Designing a nanobody against proteasome assembly chaperone 3

The target is proteasome assembly chaperone 3 from the fungal family Cryptococcaceae, and the sequence shown may be one domain of it.

Target sequence: MSSLLEESHPAQSVSNISATSKPPAPPPSPIRTYTLRRDICAVPTDLLIQTFDDRVLVIVTQSGKVGCLTQATLPQFTPLPTPPPPSQDLQQIPPHLQILSILPPPPPQTTLTPLLGSPPQQALHELYVSQIATLVWWALQTSGEARKGVVVGLALKREKGEGRADEDGEEEGLVEKERERYAGILDLVSQWPGSGE

The binder is a 123-residue nanobody, numbered sequentially rather than by an antibody scheme.

Starting sequence: QVQLVETGGGLVQAGGSLRLSCVASGGTSSIDAMGWFRQAPGKERDFVAGINVKDGTTYYQDSVKGRFTISRDNAKNTVYLQMNSLKPEDTAVYYCKADLLVDPGTGYYQAVWGRGTLVTVSS

Co-folded model of the target and the binder:
Amino acid sequence: MSSLLEESHPAQSVSNISATSKPPAPPPSPIRTYTLRRDICAVPTDLLIQTFDDRVLVIVTQSGKVGCLTQATLPQFTPLPTPPPPSQDLQQIPPHLQILSILPPPPPQTTLTPLLGSPPQQALHELYVSQIATLVWWALQTSGEARKGVVVGLALKREKGEGRADEDGEEEGLVEKERERYAGILDLVSQWPGSGE
Amino acid sequence: QVQLVETGGGLVQAGGSLRLSCVASGGTSSIDAMGWFRQAPGKERDFVAGINVKDGTTYYQDSVKGRFTISRDNAKNTVYLQMNSLKPEDTAVYYCKADLLVDPGTGYYQAVWGRGTLVTVSS
């Protein structure tokens, strides 16, 4: 469905037109919504970012329903680590993986708080959440907005053997596929320009 | 309404020093933290230094530690940035920021920015 792949459109009404009859037209101004869709490793992937007064919600779905929500928080003014300096080797990196060479590392002061459910792979989930939150915090800082807690929900496609306890001895193909998915999802999140407020 | 006014920018030779001031006015009792950001031409706005108003904790970007010092005069609602050993890469517009705690129950913060003051470091 294509509507989730476009920039969100404000659905605002300006005012009542009738003299005394008042159709409801309150703007949903405290919530801003951003959606983007991309195929990542041939899997349709949807991004939803909603901005509330005190939180940013990030939902990434490839398959199924989100069964886990985790919150990342960072104290105000704790410095965000800068991205690595550009490498002269960037041109040698395939374009779909280039994001990995410029990711700002998550701040070590990041606190992760489970809100709902349990992830199937705790360590991988925490890696996604902390890195997604760091990208969100950079976007907020760049746009001049106050830092907010980031709530992340993931519903990623799982295939047999993918991302599980991989003691099968053929890890190179599985690691590369997981790395490509990770890069693709983070590149998708990196497109978010902030809420604009 | 809280307003922030920066002063103290200018042109200085590499190795020199400048002191920036940021005066907060208006409903300043809501200010939870104050700090400095900078934006060089063609770059994103970058954190420099910050101070928590309540407990005085200071924070610095790694590239400025040991060279820059943030301080606050609570009686005057003023934050200072002492910049020593300036380098050409410190050239930027320096912005003062205040984080206002609007609702402690929800942790809702609102950012207020100054207009900025230009610092140019010549080699």
């Amino acid at each position: 469905m294509s509507s989730l792949l476009e920039e969100s459109h404000p659905a605002q009404s300006v005012s009542n037109i009738s003299a005394t009859s008042k159709p409801p037209a309150p703007p949903p101004s405290p919530i801003r919504t951003y959606t983007l869709r991309r195929d990542i490793c041939a899997v349709p992937t949807d991004l939803l970012i909603q901005t509330f007064d005190d939180r940013v919600l990030v939902i990434v779905t490839q398959s199924g329903k989100v069964g886990c929500l985790t919150q990342a928080t960072l104290p105000q003014f704790t410095p965000l680590p800068t991205p690595p300096p550009p490498s002269q080797d960037l041109q040698q990196i395939p374009p779909h993986l280039q994001i990995l060479s410029i990711l700002p590392p998550p701040p070590p002061q990041t606190t992760l708080t489970p809100l709902l459910g349990s992830p199937p792979q705790q360590a991988l989930h925490e890696l996604y959440v902390s890195q997604i939150a760091t990208l969100v915090w950079w976007a907020l800082q760049t746009s001049g907005e106050a830092r907010k807690g980031v709530v992340v929900g993931l519903a990623l496609k799982r295939e047999k053997g993918e991302g599980r306890a991989d003691e099968d001895g053929e890890e190179e193909g599985l690691v590369e596929k997981e790395r490509e998915r990770y890069a693709g999802i983070l590149d998708l999140v990196s497109q978010w320009p902030g809420s604009g407020e | 309404q809280v307003q922030l006014v920066e002063t103290g920018g200018g042109l200085v030779q590499a190795g020199g020093s400048l002191r920036l001031s940021c005066v907060a006015s208006g409903g300043t009792s809501s200010i939870d933290a104050m700090g400095w950001f900078r934006q060089a031409p063609g770059k994103e706005r970058d954190f420099v230094a910050g101070i928590n108003v309540k407990d005085g904790t200071t924070y610095y970007q790694d590239s400025v530690k040991g060279r820059f010092t943030i301080s606050r005069d609570n009686a005057k609602n003023t934050v200072y940035l002492q910049m020593n050993s300036l380098k050409p890469e410190d050239t930027a517009v320096y912005y003062c920021k205040a984080d206002l705690l609007v609702d402690p129950g929800t942790g809702y913060y609102q950012a207020v920015w100054g207009r900025g003051t230009l610092v140019t470091v010549s080699s």

The site of interest consists mostly of loops and spans three stretches of the target: D53 to R55, P75 to P79, and Q141 and T142 in a helix together with the nearby G144 to R147. All structures and outcomes here are predicted by a model, not measured in experiments. Each candidate mutates the baseline, meaning the best binder so far. The first baseline is the starting sequence, which the model cannot place reliably on the target.

Candidate 1. Y109I, in CDR3, is predicted to weaken binding. An aromatic side chain gives way to a branched aliphatic one, but neither version docks convincingly, so contacts cannot explain the result.

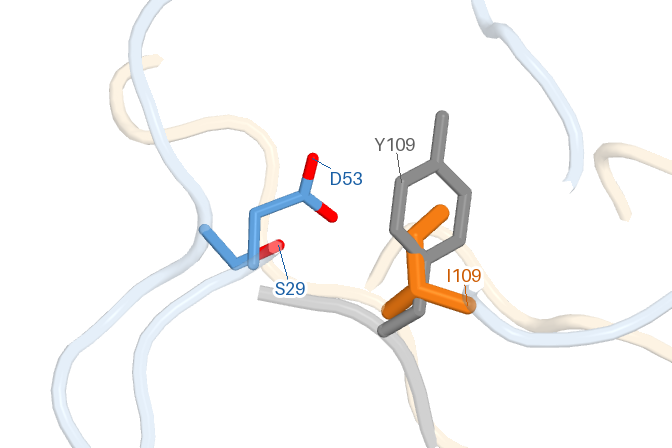
Y109I near target S29 and D53, with the old binder overlaid on the new pose, the old side chain gray, the new one orange and target residues blue. Here and below, any dashes link polar atoms that lie close in one sampled model; some don't hold up in repeat predictions, and the text doesn't count them.

Candidate 2. M34D+G107A+Y108H gives a poorer predicted binder. It adds a charge to CDR1 and alters adjacent CDR3 residues. The placement remains uncertain, and no single mutation can be blamed.

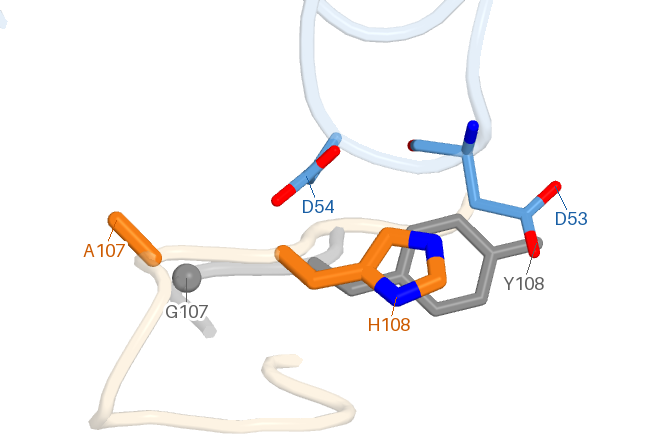
Y108H and G107A with target D53 and D54.

Candidate 3. I51L, in CDR2, is expected to enhance affinity and becomes the baseline. A credible complex now appears, with binder A33, Y59, K97 and D99 gathered around target F77. L51 itself only grazes F77, so its different branching may help indirectly, perhaps by adjusting how CDR2 sits.

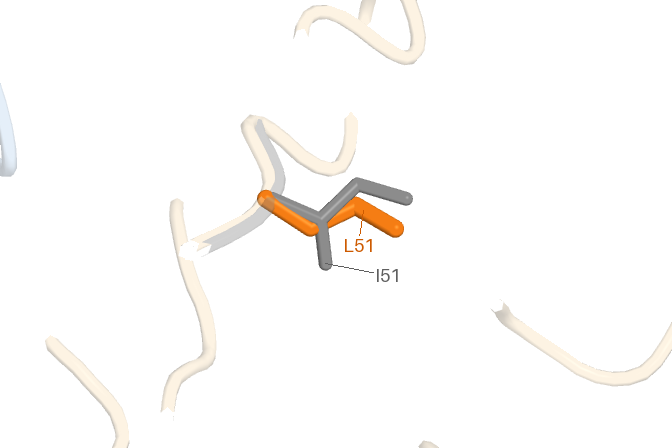
I51L, with the old binder overlaid on the new pose and no target residue near enough to show.

Candidate 4. For Y109L, the predicted effect is strongly negative. Binder Y109 rests against target Q76, and with leucine the model no longer settles on a pose. This baseline seems to depend on something tyrosine supplies, possibly its broad face against the glutamine.

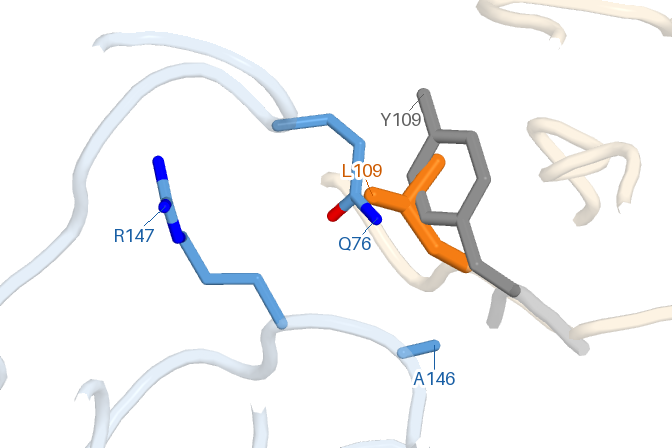
Y109L with target Q76, A146 and R147.

Candidate 5. A33V+M34W+G35M is predicted to weaken binding sharply. In the baseline, A33 lies against target F77, and its two CDR1 neighbours brush it. All three side chains grow and the docking becomes unreliable, plausibly because they crowd the space for that ring.

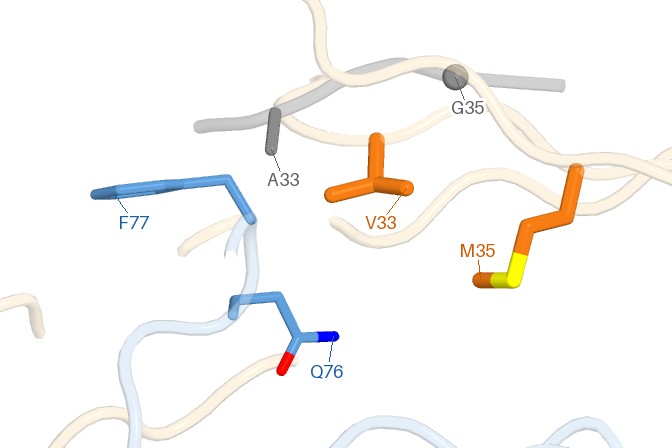
A33V and G35M with target Q76 and F77.

Candidate 6. G35A+Y59P+A111R is a much poorer predicted binder, with no dependable placement. Binder G35 skims target F77, Y59 covers target F77 to P79, and A111 meets target E145 and A146. Proline removes a broad contact surface and may distort the backbone, while the other mutations add bulk. Any of these could be responsible.

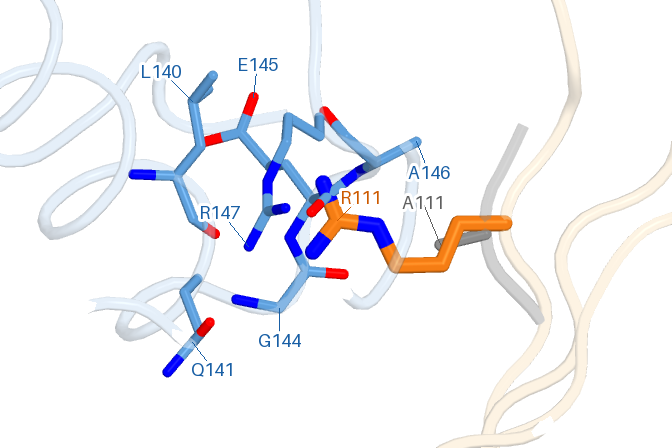
A111R, overlaid on the earlier pose, with target Q141 and G144 to R147.

Candidate 7. Y59F+Y108M+Y109W is expected to reduce affinity greatly. These tyrosines contact target F77 to P79, D53 and D54, and Q76, respectively. The replacements all lack the hydroxyl and the pose becomes uncertain, so hydrophobic bulk alone appears insufficient across this set.

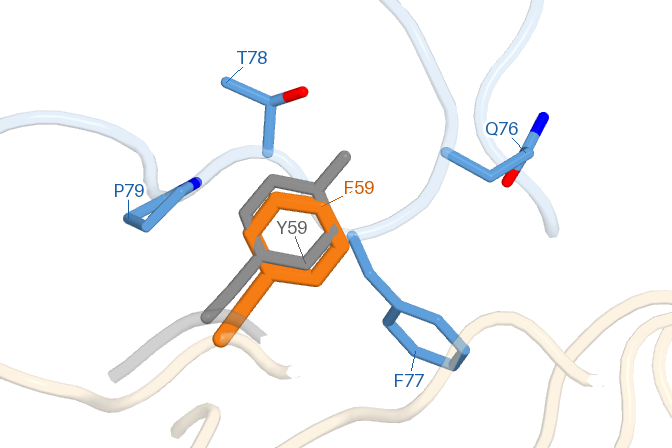
Y59F with target Q76, F77, T78 and P79.

Candidate 8. With G35A+Y108T+A111T, the predicted effect is again strongly negative, and the complex is ill defined. Threonine has less reach than binder Y108, which lies along target D53 and D54. Alanine at 35 may crowd target F77, and position 111 grows beside target E145 and A146, but these effects cannot be separated.

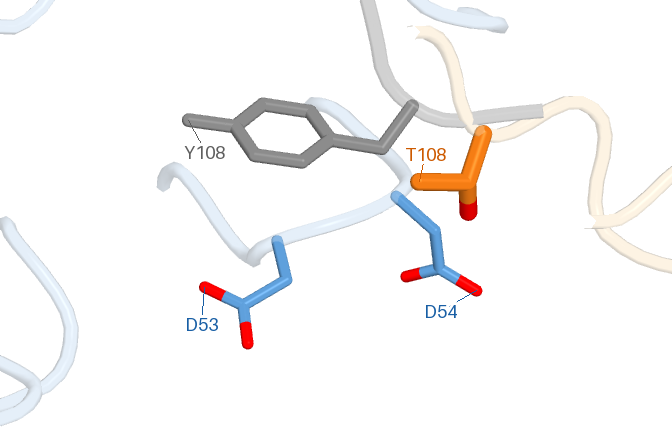
Y108T with target D53 and D54.

Candidate 9. T106H is predicted to weaken binding. The CDR3 threonine sits against target D54, whereas the histidine variant has no trustworthy placement. Histidine can pair with aspartate, but its ring may fit this spot poorly.

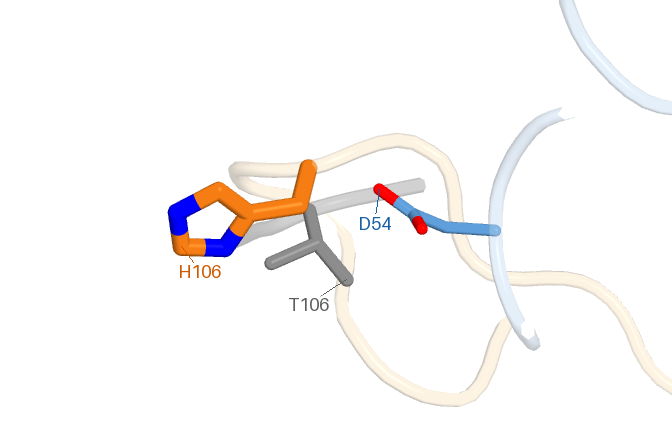
T106H beside target D54.

Candidate 10. Y109H yields a far poorer predicted binder. Reliable docking disappears, and with it the tyrosine's contact with target Q76. A smaller, more polar ring apparently cannot substitute in this baseline.

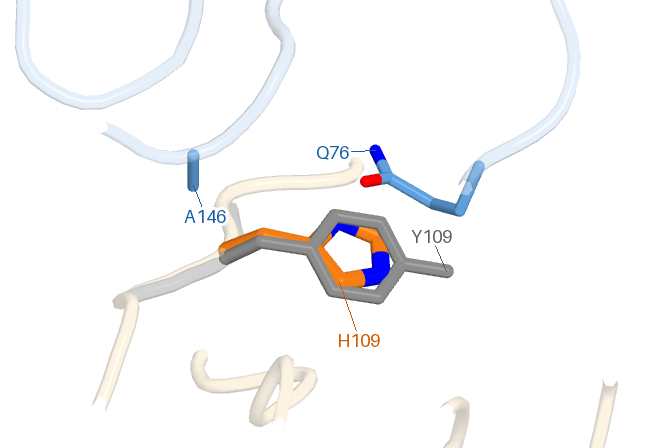
Y109H with target Q76 and A146.

Candidate 11. A33L+G50E is expected to reduce affinity substantially. Both small binder residues border target F77, A33 closely and G50 lightly. The variant cannot be placed with confidence, which could reflect crowding or an acid forced against a hydrophobic ring.

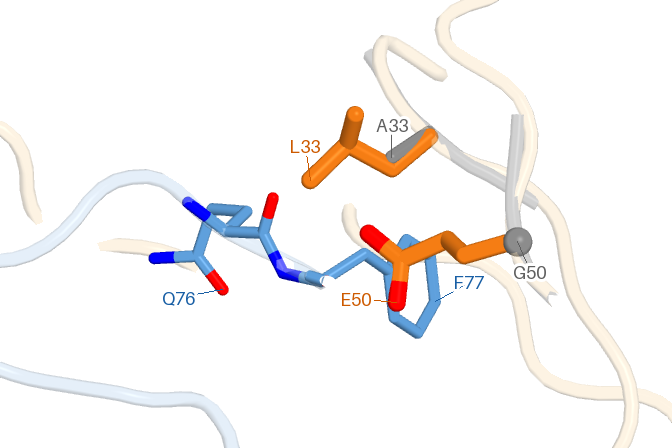
A33L and G50E, overlaid on the earlier pose, with target Q76 and F77.

Candidate 12. D99S+Y108K+Y109P is predicted to weaken binding severely. These CDR3 positions touch target F77, D53 and D54, and Q76, respectively, and no convincing pose survives. Lysine might suit the aspartates, but any benefit is hidden in a variant that loses both rings and restricts the loop with proline.

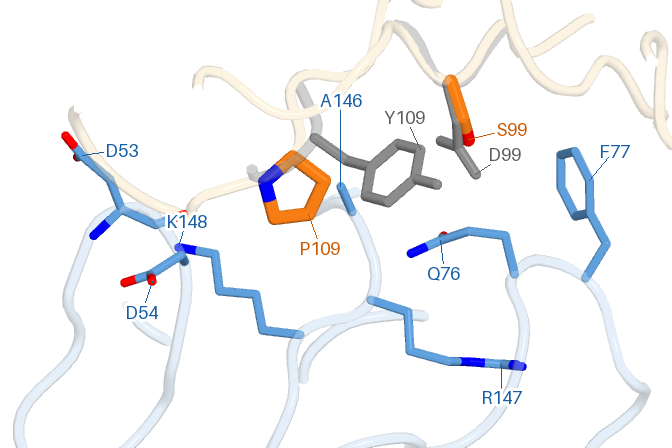
D99S and Y109P, overlaid on the earlier pose, with target D53, D54, Q76, F77 and A146.

Candidate 13. A33I+Y59Q+Y109S has a large negative predicted effect, leaving the docking unresolved. Isoleucine adds bulk beside target F77, while glutamine and serine remove the rings that cover target Q76 to P79. The fit along this loop probably suffers, though the individual contributions are unknown.

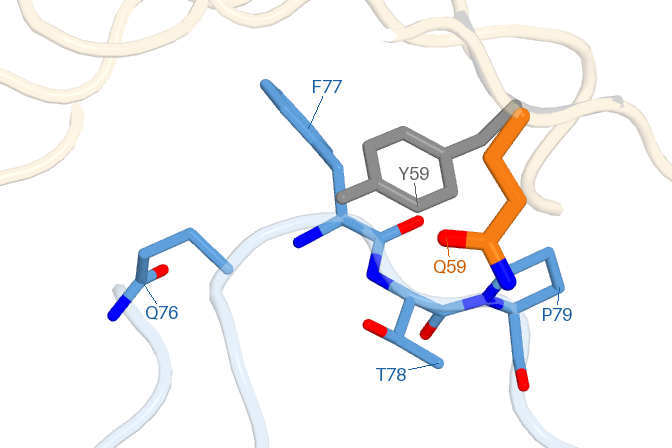
Y59Q, overlaid on the earlier pose, with target Q76 to P79.

Candidate 14. T106S+Y108F+Y109F is a poorer predicted binder. These conservative changes trim a methyl group and two hydroxyls from residues touching target D53, D54 and Q76. The placement still becomes doubtful, suggesting that this baseline is sensitive to fine details of CDR3.

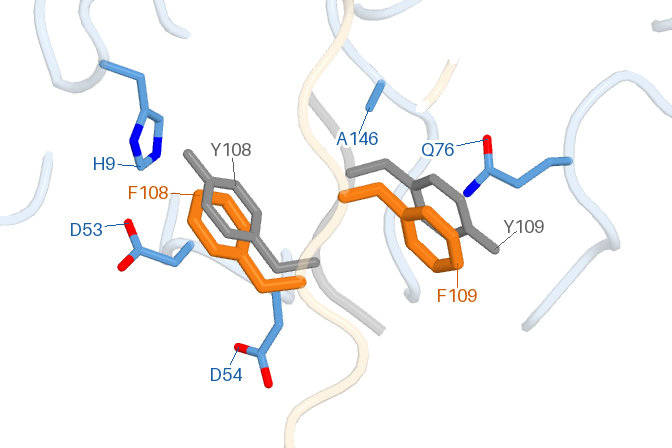
Y108F and Y109F with target H9, D53, D54, Q76 and A146.

Candidate 15. K97R+G107E+A111V is predicted to strengthen binding greatly, and all three CDR3 mutations enter the baseline. Binder R97 keeps lysine's contact with target F77 and adds a hydrogen bond to the backbone of target E145, a role suited to arginine's several donors. Binder E107 lightly reaches target D54 and R55, where glycine had no lasting contact. Binder V111 rests on target A146, whereas alanine also met E145. The new polar contacts may explain the gain, but the credit belongs to the set.

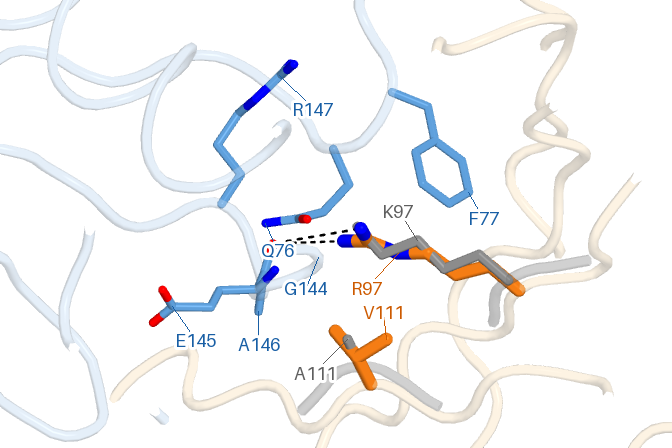
K97R and A111V with target Q76, F77 and G144 to R147.

Candidate 16. Y59S+Y108I is expected to reduce affinity, although the pose holds. Binder S59 retains target P79 but loses F77 and T78. Binder I108 touches target D54 as well as D53, while binder T106 loses its contact with D54. The reduced coverage at position 59 is a plausible cause, though it is not isolated.

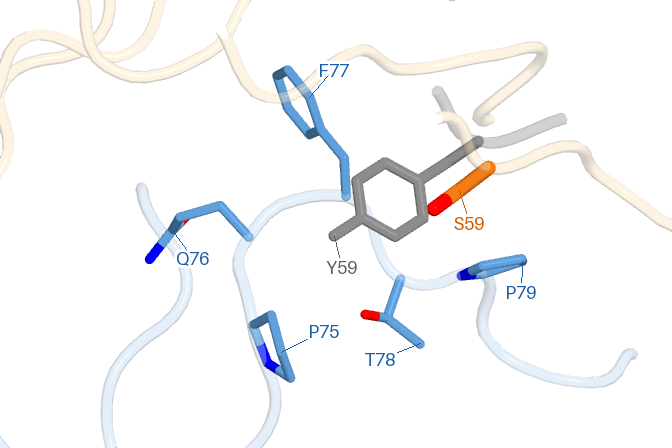
Y59S with target P75 to P79.

Candidate 17. Y109L+Q110K is a better predicted binder and becomes the baseline. Binder L109 only brushes target Q76 and A146, and position 110 has no persistent contact before or after. Binder R97 and D99 also loosen from target F77, and T106 from target D54, so these changes do not explain the gain. Y109L alone was strongly unfavourable in candidate 4, which suggests that its effect depends on K110, the mutations from candidate 15, or both.

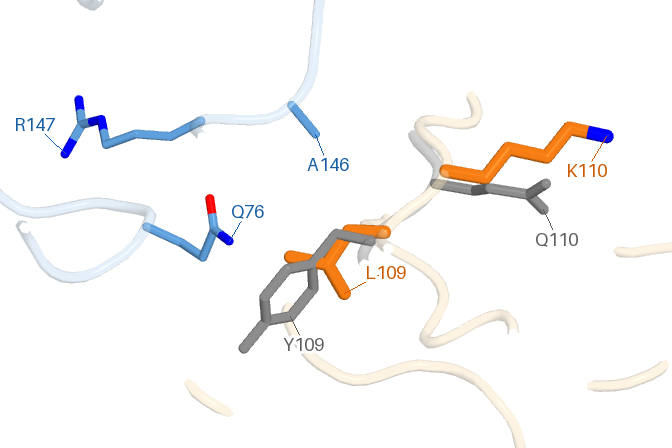
Y109L and Q110K with target Q76, A146 and R147.

Candidate 18. A33D+R97K+E107G is predicted to weaken binding sharply, and the pose is no longer reliable. In the baseline, binder E107 forms a salt bridge with target R55, R97 lightly touches target F77 and G144 to R147, and A33 sits against F77. Glycine cannot make that bridge, and aspartate puts a charge beside the ring. Either could matter, as could the return to lysine.

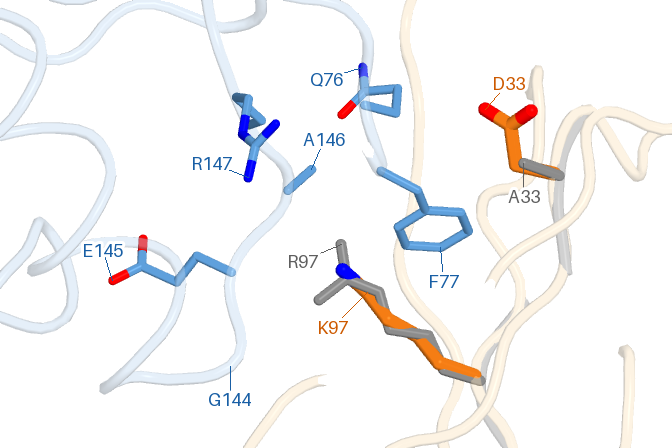
R97K and A33D, overlaid on the earlier pose, with target Q76, F77 and G144 to R147.

The best design is candidate 17, carrying I51L+K97R+G107E+Y109L+Q110K+A111V. It is a far better predicted binder than the start, with a confidently modelled interface.

Final sequence: QVQLVETGGGLVQAGGSLRLSCVASGGTSSIDAMGWFRQAPGKERDFVAGLNVKDGTTYYQDSVKGRFTISRDNAKNTVYLQMNSLKPEDTAVYYCRADLLVDPGTEYLKVVWGRGTLVTVSS

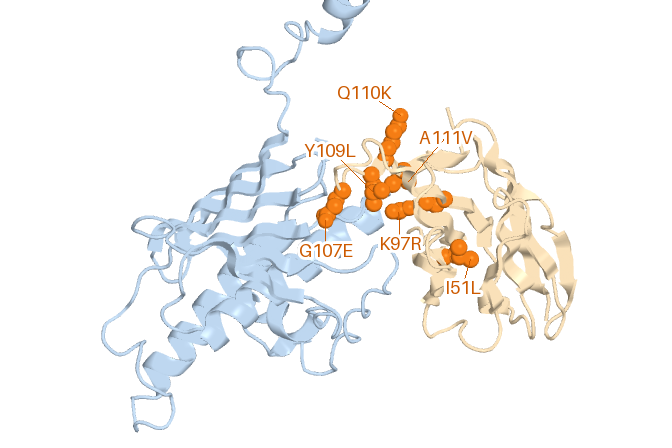
The final complex, with the target pale blue, the binder pale orange and side chains that differ from the start as orange spheres.

What does this target want? The predictions favor a hydrophobic cradle for target F77, built from a small A33 and aromatic F37, F47 and Y59 on the binder. The same rings extend to target Q141, P79 and T78, respectively. Elsewhere in the framework, binder E44 hydrogen-bonds to target T142 and W113 lies against target G144, although these framework positions are never varied here.

In CDR3, the predictions favor an acid at 107 facing target R55, tyrosine at 108 against target D53, and a compact hydrophobic residue at 111 against target E145 and A146. Arginine at 97 and leucine at 51 belong to the favored sequence despite little direct contact. Position 109 depends on context, with tyrosine preferred early and leucine accepted in the final combination.

The predictions argue against bulk or charge at binder positions 33, 35 and 50, histidine at 106, and replacing Y59 or Y108. Except for the histidine, these warnings come from combined mutations, so they are less certain for any one position.